Reading the interface of a phosphatase minibinder

How can a small helical protein cover a surface that mixes greasy side chains, charged groups and exposed loop backbone? That is the problem posed by this site on a phosphotyrosine protein phosphatase I domain-containing protein from a Caldilineaceae bacterium. All structures and outcomes here are computed, not measured.

Target sequence: MPSILIVCTANQCRSPLGEALLRQLLQADAKGADWQVESAGTWATNGRSAHPDMCIAAEESGLDLYQHQARNVDAISLEQYNLILTMEQSHKEALQIEFPSIRNRVFLLSEMLGVTYDIPDPIGGPLDDYRATVRELKRLLQLSLPRIIELTQST

Starting binder: MSRKRRLFWYYARLDAERYLKKMYKRRKRATGGEPDSDEEDEYVEKALEKFDKNPEAIKDLFSLF

Mutations always refer to the 65-residue binder. Each variant is made from, and compared with, the best design so far, called the parent sequence.

Does Met1Gln/Tyr11Glu/Ala12Ile damage binding to the target?

Prediction: It does; modelled binding suffers greatly. In the parent sequence, Met1 and Ala12 touch target Trp43, while Tyr11 lies against target Ser90 and Ala94 and hydrogen-bonds to Glu93. The variant cannot be placed reliably, so blame cannot be assigned.

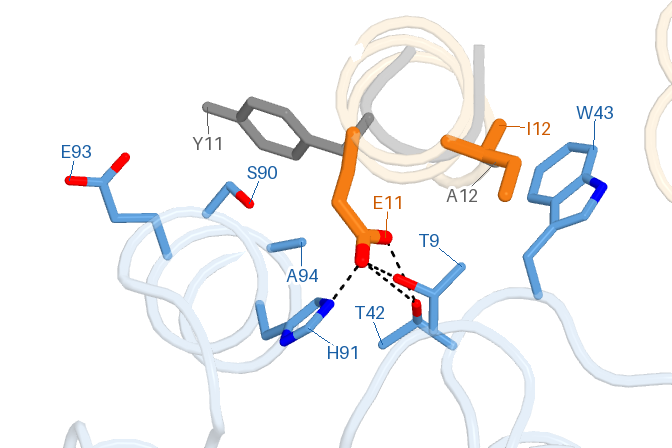
Tyr11Glu/Ala12Ile near target Trp43, Ser90 and Glu93, with old side chains gray, new ones orange and target residues blue. Throughout, dashed lines are the polar contacts of just the one model drawn; the text counts only contacts that most of the models share.

Consider Phe8Lys/Tyr19Leu. Does it raise, lower, or preserve binding?

Prediction: It lowers predicted binding. Binder Phe8 fills a largely hydrophobic target pocket that includes Trp43, Val73, Ala94, Leu95 and Phe99. Lysine forms salt bridges with target Asp74 and Glu98 but gives up much of that packing, probably a poor trade. Binder Leu19 keeps target Ile123 and loses Gly124.

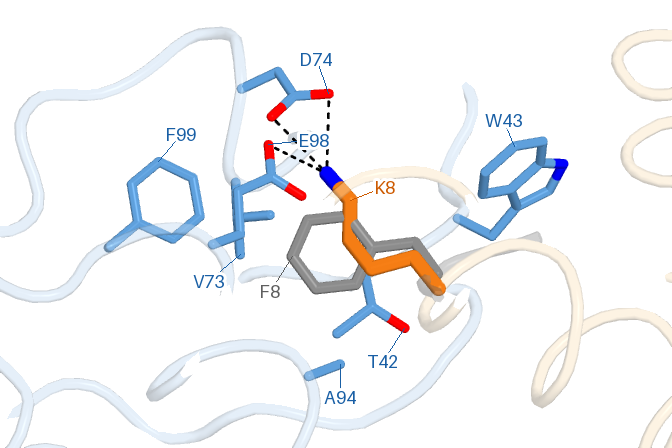
Phe8Lys among target Trp43, Val73, Asp74 and Glu98.

Is Lys4Arg/Tyr19Asn expected to increase affinity for the target?

Prediction: Yes, an increase is expected, and this becomes the parent sequence. In the binder's first helix, Arg4 rests against target Glu98 and Phe99, while the short amide of Asn19 hydrogen-bonds to target Asp121 and still touches Ile123. Either mutation could supply the gain.

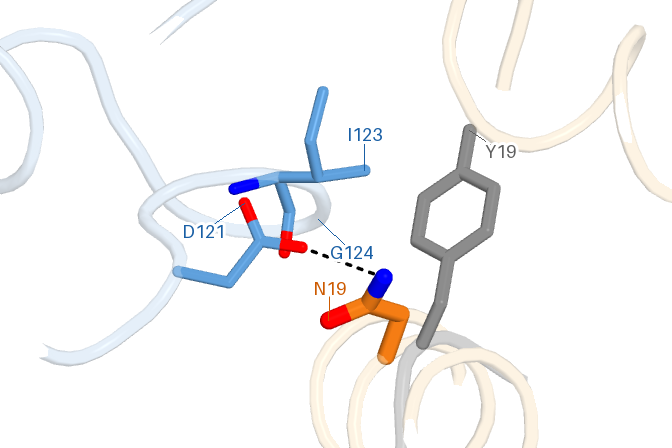
Tyr19Asn beside target Asp121, Ile123 and Gly124.

Does Tyr11Val/Ala12Glu/Ile58Leu leave the target bound more firmly?

Prediction: No, far less firmly in the model, with no dependable bound arrangement. Valine cannot keep the tyrosine's hydrogen bond to target Glu93, and glutamate brings bulk and charge beside target Trp43, which binder Ile58 only grazes.

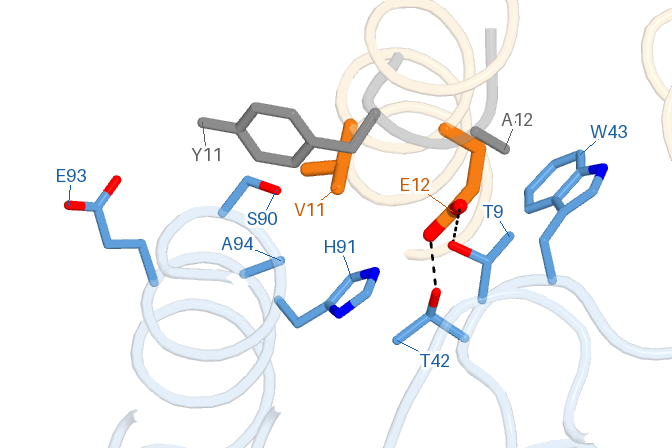
Tyr11Val/Ala12Glu near target Trp43, Glu93 and Ala94.

Would Arg4Lys/Ala12Gln/Leu61Tyr make the binder better?

Prediction: Probably not; it looks much worse, and its placement is uncertain. Lysine restores the starting residue, and binder Leu61 scarcely reaches target Ile123. Suspicion therefore falls on glutamine crowding target Trp43, though that mutation is not isolated.

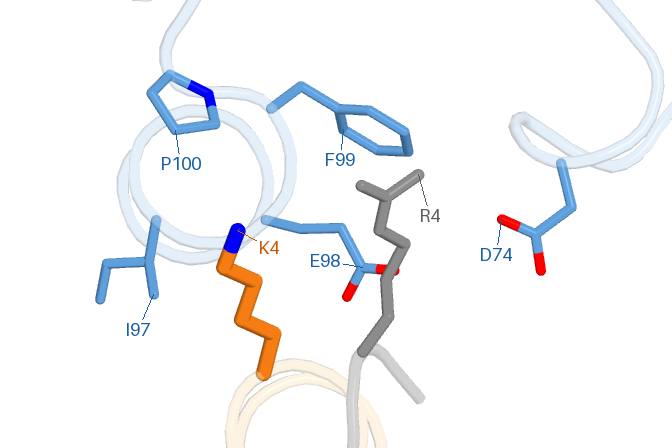
Arg4Lys near target Glu98 and Phe99.

Does Ala12His/Pro55Ala bring about stronger binding than the parent sequence has?

Prediction: No, computed binding weakens sharply, leaving no credible complex. Both original residues meet target Trp43. Binder Pro55 does so through a backbone hydrogen bond that alanine could retain, making the bulky histidine the likelier cause.

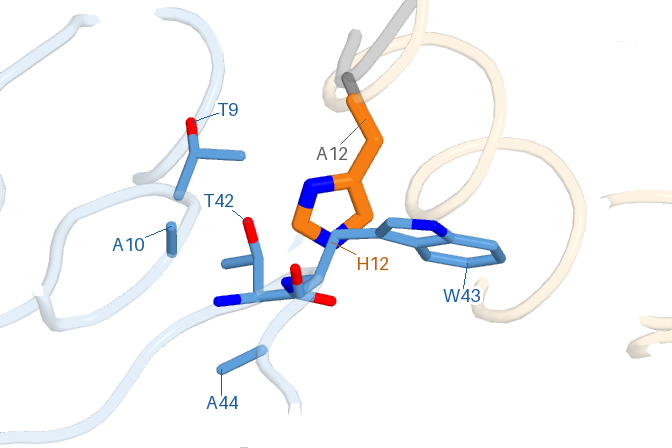
Ala12His, laid onto the parent's pose, near target Thr42 and Trp43.

Does Ala12Leu/Phe62Leu damage binding?

Prediction: It does; predicted binding suffers severely, and no clear docking emerges. Binder Phe62 loses the ring that covers target Thr9 and Ala10. Every larger replacement for binder Ala12, polar or greasy, has accompanied a collapse, suggesting little room beside target Trp43.

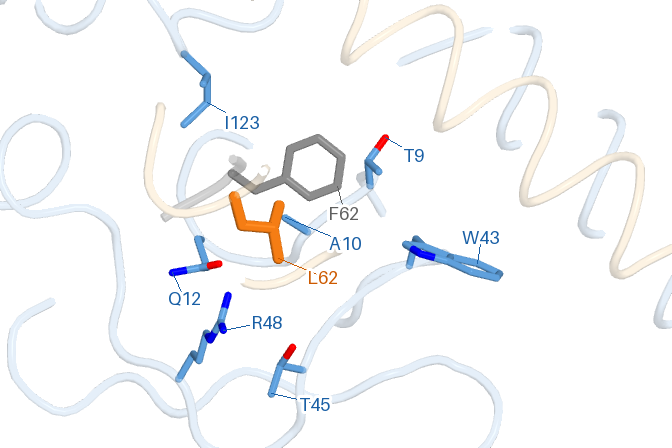
Phe62Leu, overlaid on the parent's pose, near target Thr9 and Ala10.

Consider Arg5Ile/Phe8Leu/Asp15Leu. Does it raise, lower, or preserve binding?

Prediction: It greatly lowers modelled binding, leaving the interface unresolved. The new side chains cannot reproduce binder Arg5's salt bridge to target Asp74 or binder Asp15's hydrogen bond to target Thr9. Leucine may also underfill the phenylalanine's pocket.

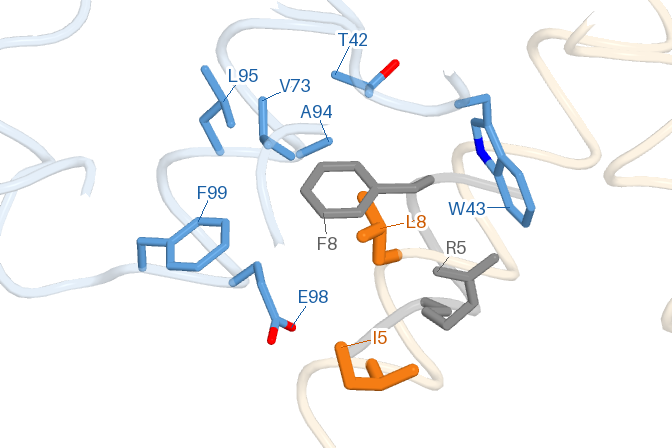
Arg5Ile/Phe8Leu near target Trp43, Val73 and Phe99.

Is Phe8Trp/Glu56Asn/Leu61Phe expected to increase affinity?

Prediction: No; a large decrease is expected, without a trustworthy structure. Binder Glu56 and Leu61 only brush the target, whereas Phe8 is closely surrounded. Tryptophan may be too large for that pocket.

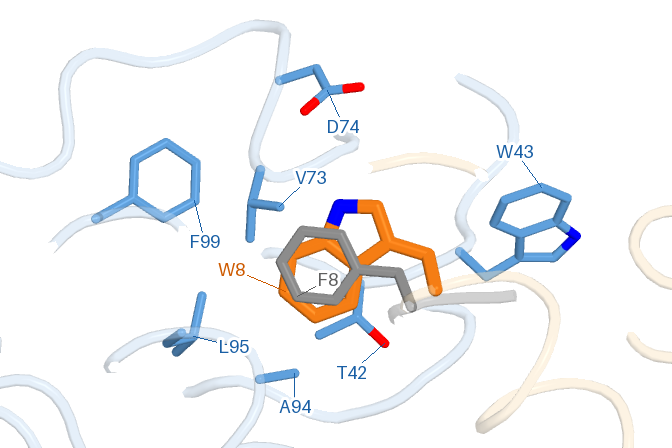
Phe8Trp among target Trp43, Val73, Leu95 and Phe99.

Does Arg4Pro/Asn19Glu leave the target held more firmly?

Prediction: No, much less firmly in the model, which finds no convincing fit. Proline removes the arginine lying against target Glu98 and Phe99 and may distort the first helix. Glutamate replaces a hydrogen-bond partner of target Asp121 with a potentially repelling charge.

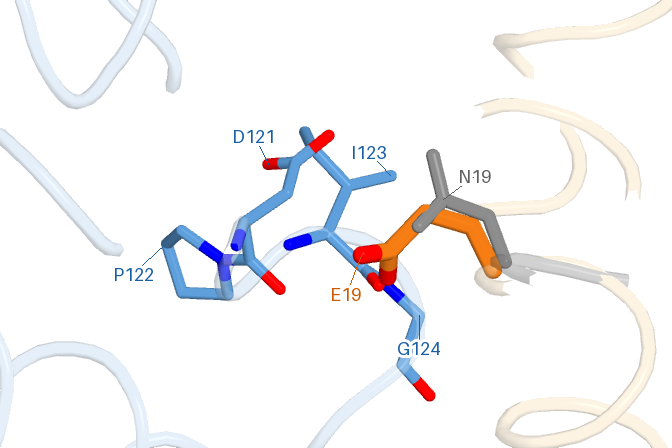
Asn19Glu, laid onto the parent's pose, beside target Asp121 and Ile123.

Would Met23Lys/Pro55Leu/Lys59Asp improve the binder?

Prediction: Probably not; it looks far worse and cannot be positioned with confidence. Binder Lys59 stretches along target Trp43, Ala44 and Thr45 and hydrogen-bonds to the backbone there, a role poorly suited to short, acidic aspartate. The other mutations may disturb contacts with target Gly124 and Trp43.

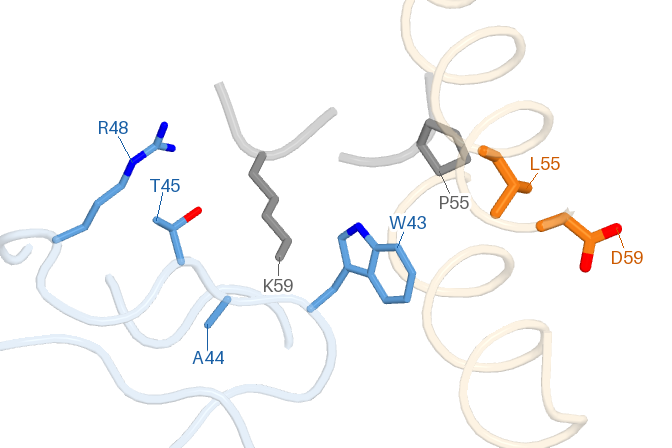
Pro55Leu/Lys59Asp near target Trp43, Ala44, Thr45 and Arg48.

Does Leu7Thr/Ile58Leu bring about stronger binding?

Prediction: Yes, stronger binding is predicted, and both mutations carry forward. Binder Thr7 keeps target Ala94 and exchanges contact with Ile97 for packing and a hydrogen bond to Glu98. In the binder's third helix, Leu58 settles against target Trp43, perhaps because its branching fits better.

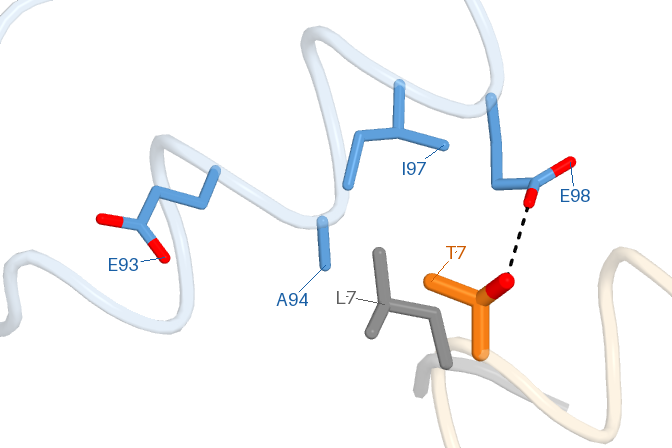
Leu7Thr beside target Ala94, Ile97 and Glu98.

Does Arg3Ile/Pro55Met damage binding?

Prediction: It doesn't; computed binding is about the same, and the parent sequence stays. Isoleucine forfeits a salt bridge to target Glu98, while methionine preserves the backbone hydrogen bond to target Trp43. New packing of binder Phe65 on target Ile123 and Gly124 may offset the loss.

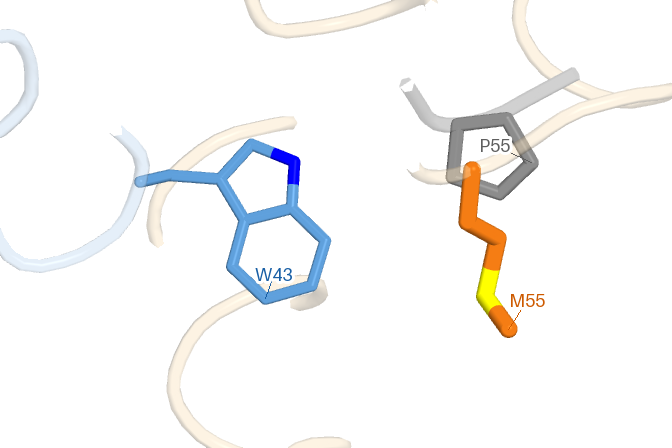
Pro55Met beside target Trp43.

Consider Trp9Phe/Tyr11Glu/Ser37Glu. Does it raise, lower, or preserve binding?

Prediction: It raises predicted binding, giving a new parent sequence. Binder Glu11 trades the hydrogen bond to target Glu93 for bonds to Thr9, Thr42 and His91, donors that suit a carboxylate despite nearby Glu88. Binder Phe9 still meets target Trp43, and binder Glu37 makes no lasting contact. Tyr11Glu's presence here hints that Ala12Ile is the problem in the first variant.

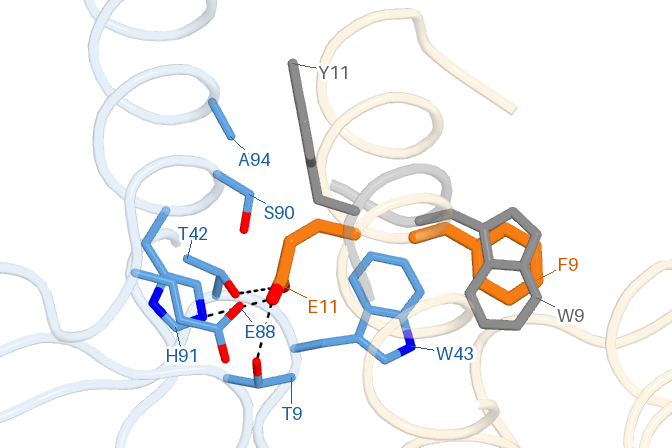
Trp9Phe/Tyr11Glu near target Thr9, Thr42, Trp43 and His91.

Is Asn19Gln/Arg26Lys expected to increase affinity?

Prediction: No; a decrease is expected. The longer glutamine loses the hydrogen bond to target Asp121. Binder Arg26 hydrogen-bonds to the backbone of target Gly124 and Gly125, whereas lysine hardly reaches that loop. Even conservative mutations can evidently spoil polar geometry.

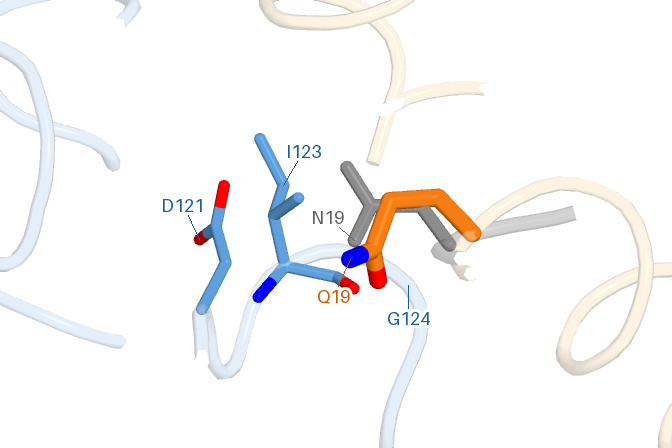
Asn19Gln beside target Asp121 and Ile123.

Does Asp15Glu/Arg26Lys leave the target bound more firmly?

Prediction: No, less firmly in the model. Binder Glu15 keeps the salt bridge to target Arg14 and adds a hydrogen bond to Thr9, but remains near the target's acidic Glu88 and Asp121. Lysine again loses the arginine's bonds to the loop backbone, a plausible shared cause.

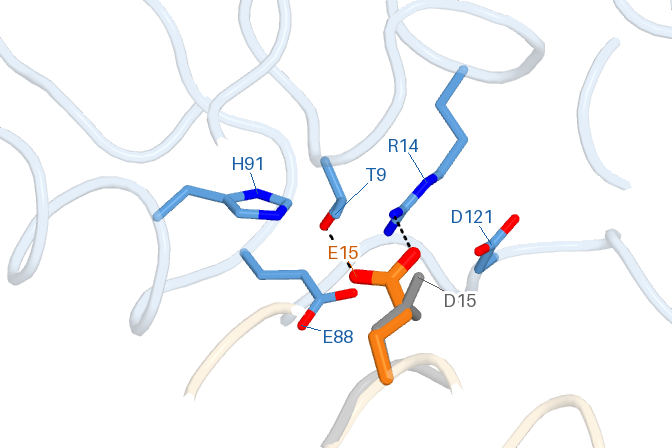
Asp15Glu among target Thr9, Arg14, Glu88 and Asp121.

Would Asp15Glu/Arg26Lys/Arg29Glu make the binder better?

Prediction: Probably not; it looks far worse. Binder Glu15 behaves as before, and Lys26 only skims target Gly124 and Gly125. Arg29Glu alone separates this variant from the previous one, yet neither residue there steadily touches the target, so contacts do not readily explain the extra drop.

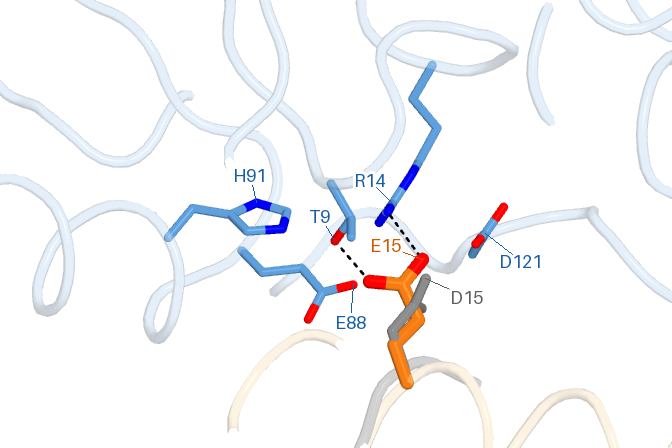
Asp15Glu near target Arg14, Glu88, His91 and Asp121.

The best design carries Lys4Arg/Leu7Thr/Trp9Phe/Tyr11Glu/Tyr19Asn/Ser37Glu/Ile58Leu. It is predicted to bind far better than the starting binder, with a confidently modelled interface.

Final binder: MSRRRRTFFYEARLDAERNLKKMYKRRKRATGGEPDEDEEDEYVEKALEKFDKNPEALKDLFSLF

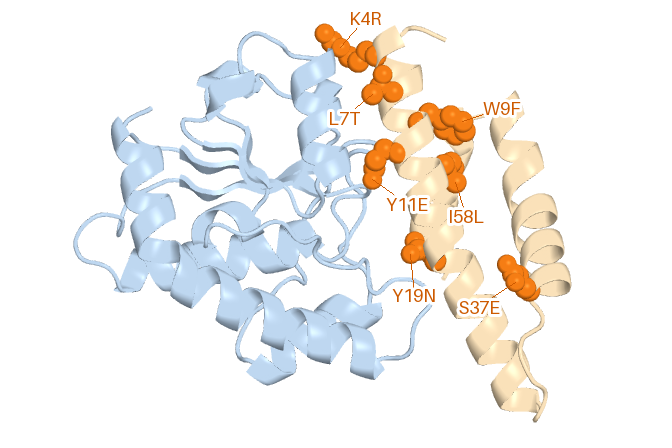
The final complex, with the target pale blue, the binder pale orange and mutated side chains as orange spheres.

The predictions favor a closely fitted hydrophobic center: binder Phe8 in the pocket, with tiny Ala12, an aromatic residue at position 9, Leu58 and long Lys59 around target Trp43. They also favor polar side chains of the right reach: binder Arg4 and Thr7 at target Glu98, binder Glu11 at target Thr9, Thr42 and His91, binder Asp15 at target Arg14, binder Asn19 at target Asp121, and binder Lys22 and Arg26 along the adjoining loop backbone.

Since mutations come in groups, these preferences remain inferences. The predictions argue against enlarging binder Ala12, resizing or charging Phe8, putting proline at position 4, exchanging Arg26 for lysine, or placing acids at positions 19, 29 and 59.